User: The target is a Nudix hydrolase domain-containing protein from Actinomycetes.

Target sequence: MRKIVRRSVRAILIDEDDRLVLIKRIKPGSSPYWTTPGGGLESTDATLEAALRRELREELGAEADGFAQVFLFTAPDGDGVSVQHFFACRLVRLHEAERTGPEYADPSRGGYELDRVTIDELSAVDLKPDVLKGFIASNEEALLSV

Starting binder: MSKLEQEVLDSVMKYFGSLFDDEEKFKKQVKKILKNVLKDGKLGNISFSKMAKEFKKIDVEEDDAKVLNGILYMVLKKLKK

Advisor: The structures and binding effects described here, however plausible, are computed rather than measured.

User: What does M74Q do to the binder?

Advisor: M74Q is predicted to be harmful. M74, on the binder's fourth helix, rests against the target's V70, N139, A142 and L143, whereas the mutant has no reliable placement on the target. Glutamine is similar in length, but its polar amide probably suits this largely nonpolar patch less well.

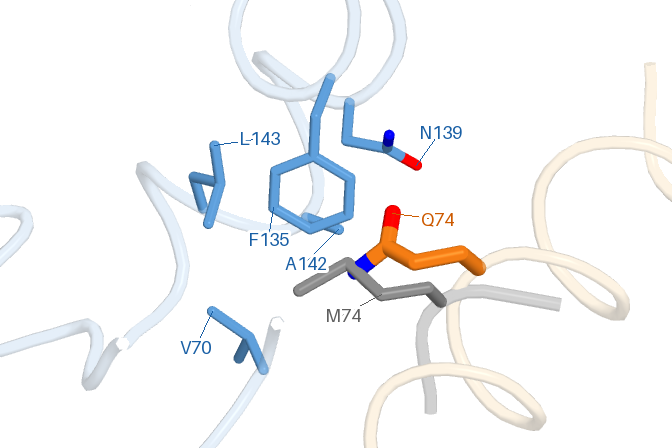
M74Q beside target V70, F135, N139, A142 and L143, with the old side chain gray, the new one orange and target residues blue. Dashes in these pictures mark polar contacts in a single prediction; the discussion ignores those that don't recur across predictions.

User: What about V67S, on the same helix?

Advisor: V67S ranks worse than the starting design. Valine lies across the target's strand at Q69, V70, F71 and L72, and with serine the binding arrangement becomes uncertain. A small polar side chain likely covers this hydrophobic surface poorly.

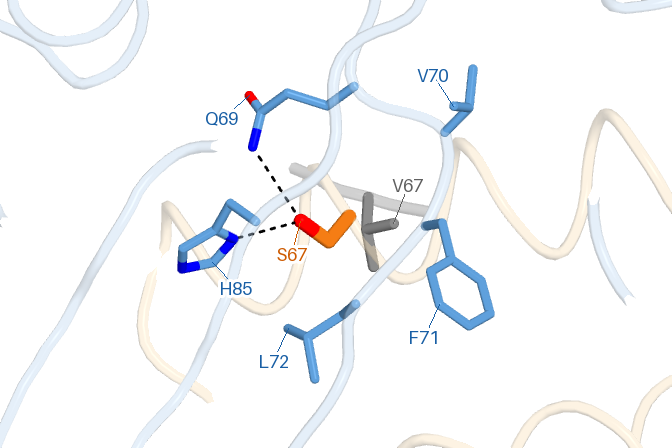
V67S with target Q69 through L72 and H85.

User: How does K66G fare?

Advisor: K66G ranks better and becomes the working design. Lysine and glycine at this fourth-helix position both only graze the target's Q69, so the contacts do not explain the gain.

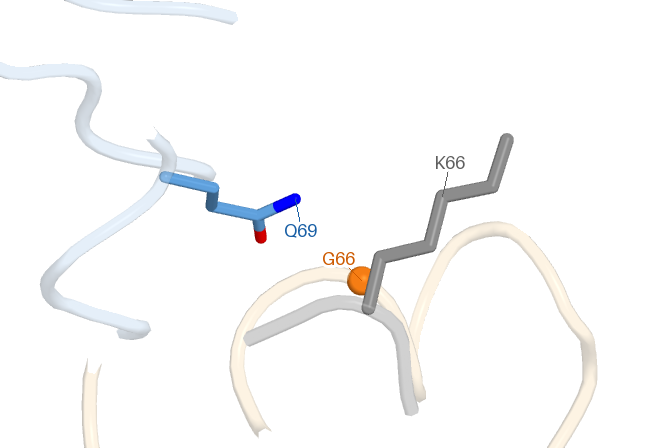
K66G near target Q69.

User: And F16S, in the first helix?

Advisor: Computed binding goes down sharply with F16S. The phenylalanine ring leans on the target's L72, while the mutant cannot be placed with confidence. Serine presumably removes hydrophobic contact that helps seat the helix.

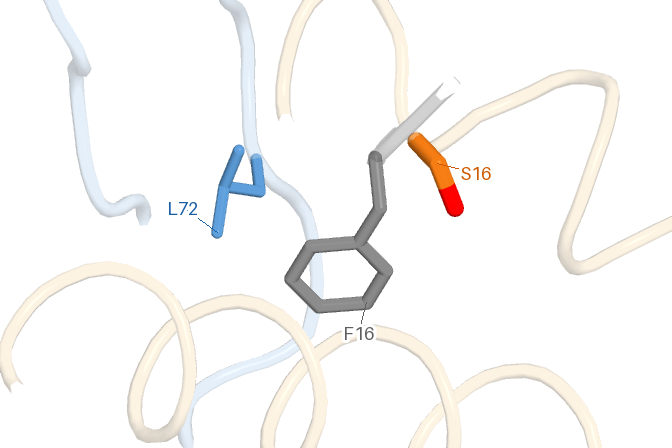
F16S laid onto the earlier design's pose, beside target L72.

User: What happens with D59F?

Advisor: D59F is strongly disfavored by the calculation. D59 sits in a binder loop and just brushes the target's M1, yet phenylalanine leaves the complex poorly defined. So faint a contact does not account for so large a loss.

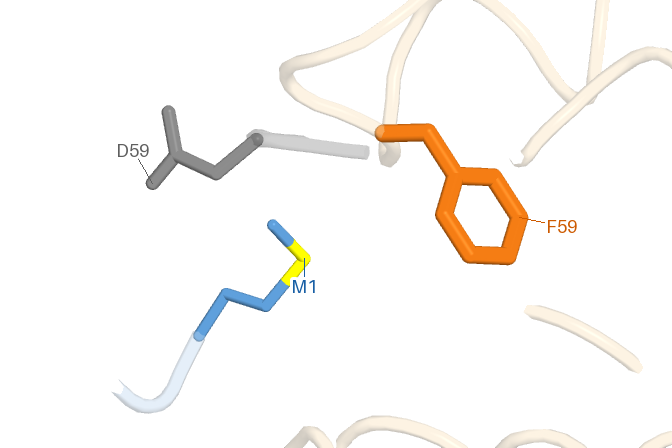
D59F near target M1.

User: How does S18L compare?

Advisor: S18L scores far above the working design and is carried forward with K66G. Serine, on the first helix, hydrogen-bonds to the target's T74; leucine instead spreads over T74, A75, P76 and V81. The binder also gains a hydrogen bond from its Y15 backbone to target T74, and contact between its L19 and target I4. Broader nonpolar coverage seems to outweigh the lost serine bond.

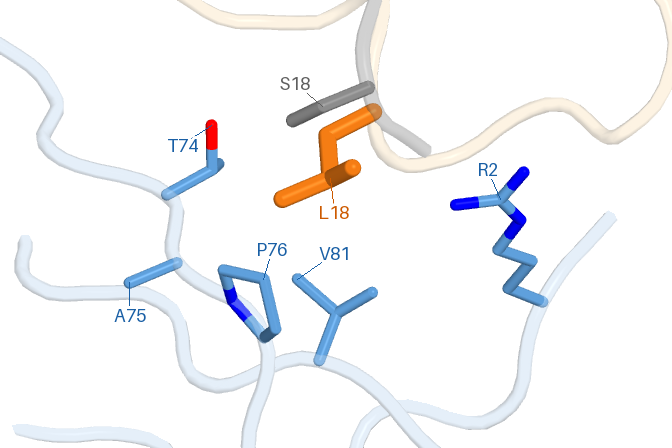
S18L with target R2, T74, A75, P76 and V81.

User: What does V67I do?

Advisor: V67I ranks far worse. Isoleucine meets the same target residues as valine, Q69 through L72, so the contacts alone give no explanation. One possibility is that the extra methyl group fits awkwardly between binder helix and target strand.

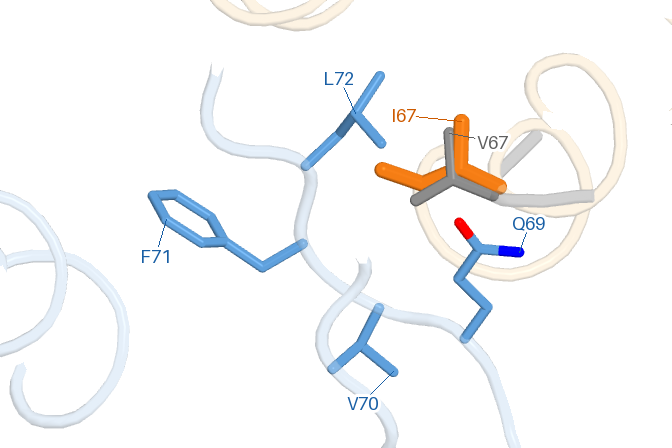
V67I against target Q69, V70, F71 and L72.

User: And V67E?

Advisor: V67E is predicted to be very harmful. Valine's seat on target Q69 through L72 gives way to an uncertain arrangement, plausibly because burying a charge there is costly. Taken with serine and isoleucine, this suggests that both nonpolar character and size matter.

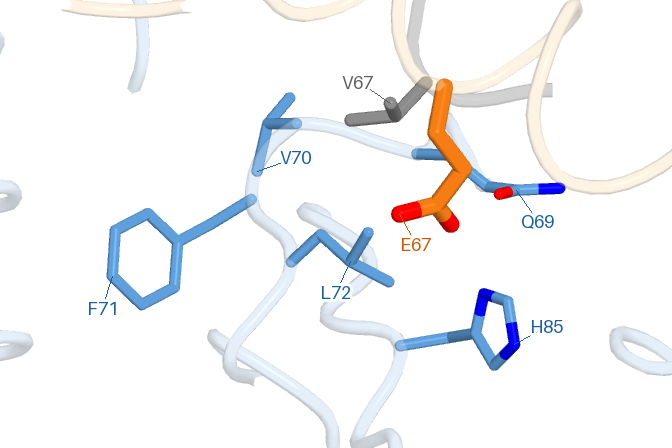
V67E alongside target Q69 through L72 and H85.

User: What is the effect of Y73I?

Advisor: Y73I scores below the working design. This fourth-helix tyrosine touches the target's A142 and hydrogen-bonds to its backbone, while isoleucine keeps no consistent contact, probably for lack of reach and a hydroxyl. Binder K77 gains a hydrogen bond to target S145, but binder M74 loses a contact with target F135.

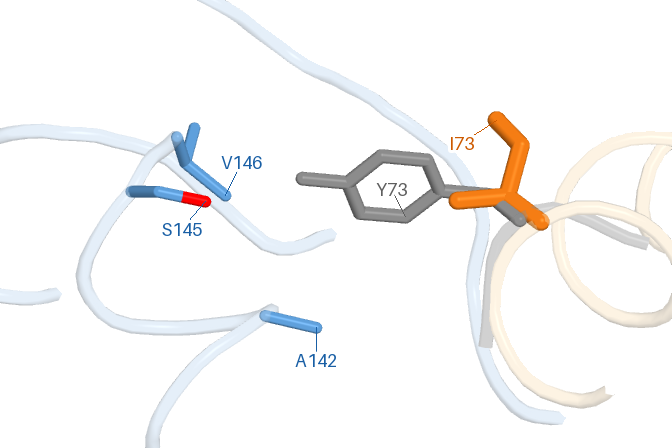
Y73I with target A142, S145 and V146.

User: How about K78N, farther along that helix?

Advisor: The calculation strongly disfavors K78N. Lysine only skims the target's S138 and N139, yet the mutant has no dependable bound position. The contacts leave this unexplained, though asparagine's weaker preference for helices may contribute.

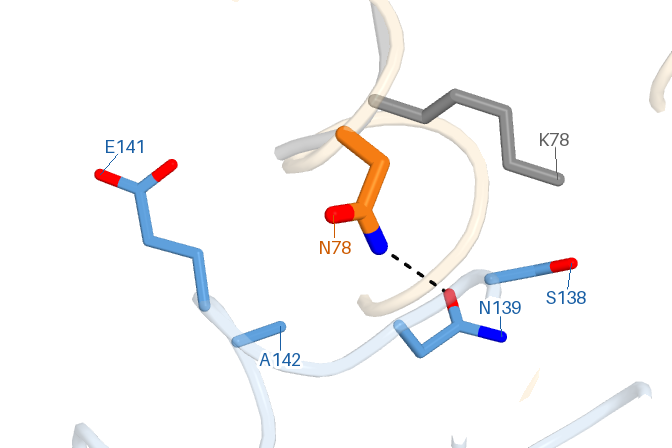
K78N near target S138, N139, E141 and A142.

User: What does L19E do in the first helix?

Advisor: With L19E, computed binding goes down steeply. Leucine nestles against the target's M1, I4 and V81, and its backbone hydrogen-bonds to that of R2. Glutamate yields no well-defined complex, likely because a carboxylate is a poor match for those nonpolar side chains.

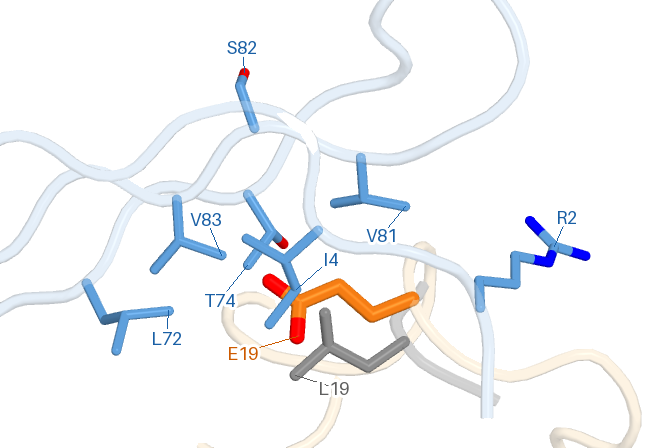
L19E laid onto the earlier design's pose, among target residues including R2, I4, T74 and V81.

User: How does Y15Q fare?

Advisor: Y15Q is predicted to be helpful and joins the working design. Like tyrosine, glutamine at this first-helix position contacts the target's F71 and L72 and makes a backbone hydrogen bond to T74. It adds a hydrogen bond to the L72 backbone, which may explain the gain, since an amide pairs well with an exposed strand edge. Elsewhere, binder E61 gains contact with target M1 and a salt bridge to R7, and binder D64 now touches target L72.

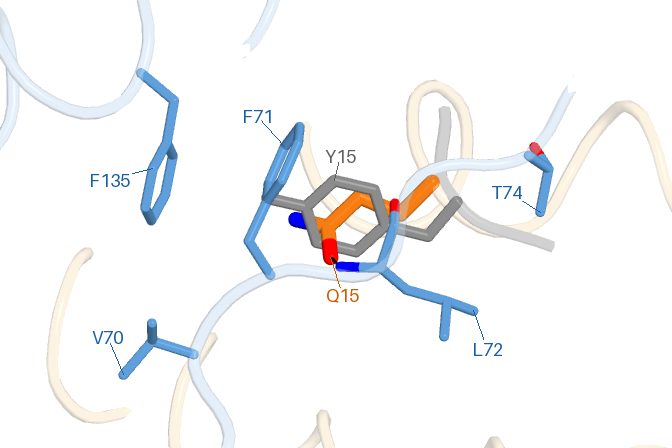
Y15Q with target V70, F71, L72, T74 and F135.

User: What about D21N?

Advisor: D21N is predicted to be harmless, ranking about the same, and is not kept. Aspartate in this binder loop forms a salt bridge with the target's R2, whereas neutral asparagine only brushes M1 and R2. Binder L19 also loses contact with target V81. The salt bridge apparently contributes little.

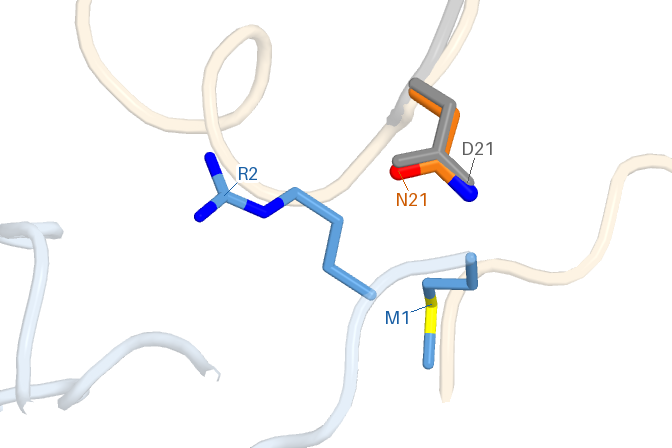
D21N beside target M1 and R2.

User: And M74E?

Advisor: M74E scores far below the working design. Methionine lies among the target's V70, F135, N139, A142 and L143, and the mutant's placement is unreliable. As with glutamine, a polar group seems ill suited to this patch, and a full charge is especially costly to remove from water.

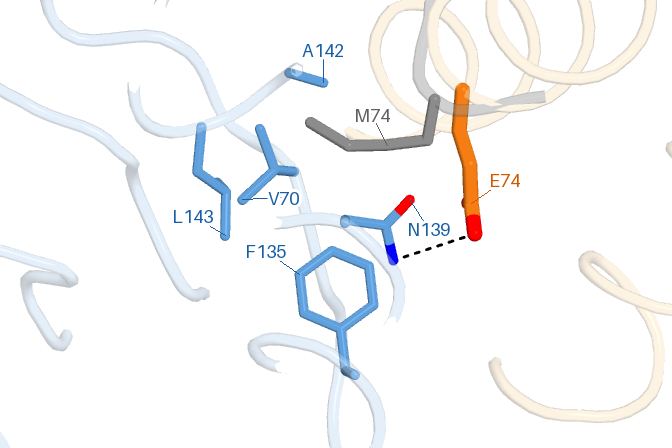
M74E among target V70, F135, N139, A142 and L143.

User: What happens with L19N?

Advisor: L19N ranks far worse. In the working design, leucine contacts the target's I4, T74 and V81 and shares a backbone hydrogen bond with R2; with asparagine, no clear binding mode emerges. Since neutral and charged replacements both fare badly, losing leucine's hydrophobic bulk is the likely common cause.

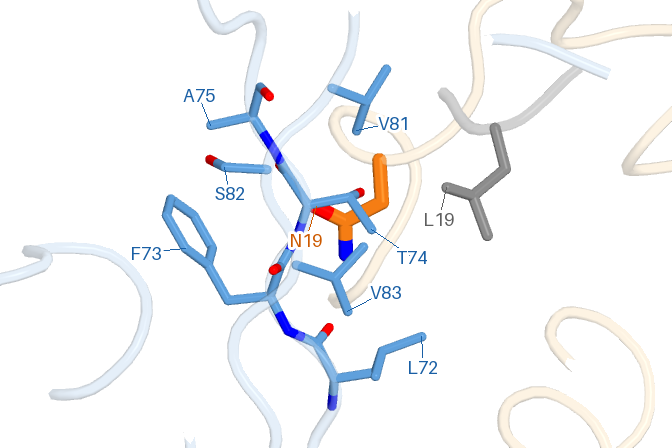
L19N laid onto the earlier design's pose, near target residues including L72, T74, V81 and V83.

User: How does K14H compare?

Advisor: K14H leaves computed binding essentially unchanged, so K14 stays. Lysine, on the first helix, grazes the target's T74, while histidine settles against F71. Binder L19 loses its contact with target V81, and the two changes may offset each other.

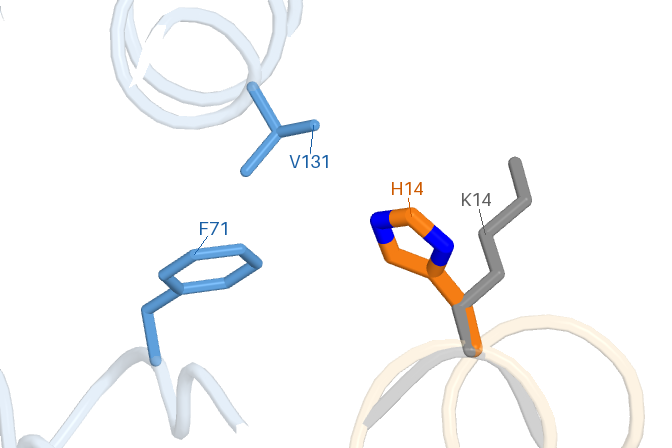
K14H with target F71 and V131.

User: Which design ranks best overall?

Advisor: The design carrying Y15Q, S18L and K66G, which ranks far better than the start and has a confidently predicted interface.

Its sequence: MSKLEQEVLDSVMKQFGLLFDDEEKFKKQVKKILKNVLKDGKLGNISFSKMAKEFKKIDVEEDDAGVLNGILYMVLKKLKK

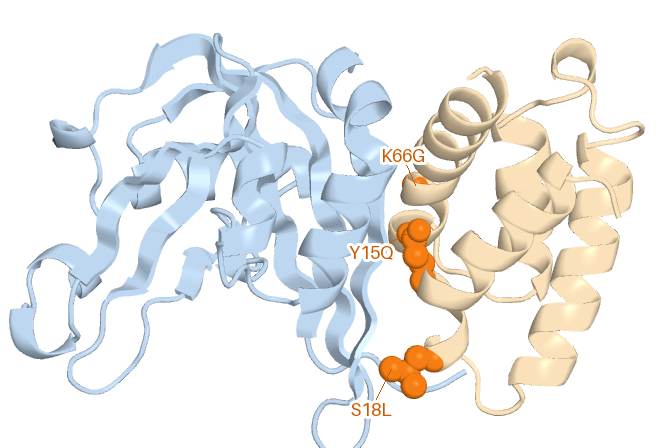
The final complex, with the target pale blue, the binder pale orange and side chains that differ from the start as orange spheres.

User: What does this target want from a binder?

Advisor: The predictions favor nonpolar coverage of the target's strand from Q69 to P76 and the surfaces beside it. On the binder's first helix, that means an aromatic F16 against target L72, a leucine at 18 over target T74 to P76 and V81, and L19 against target I4 and V81. On the fourth helix, they favor a compact V67 across the strand, a flexible, hydrophobic M74 between target V70 and the F135 to L143 stretch, and Y73 reaching target A142.

Among polar binder residues, they favor glutamine at 15, where it can hydrogen-bond to the target's backbone. Binder E61 and D64 pair with target R7, though no mutant tests them directly, while the charge on binder D21 appears dispensable. Binder G66, D59 and K78 are preferred over the alternatives tried, for reasons the contacts do not reveal. The predictions argue against polar or charged replacements at binder positions 16, 19, 67 and 74, and against even the modest enlargement of V67 to isoleucine.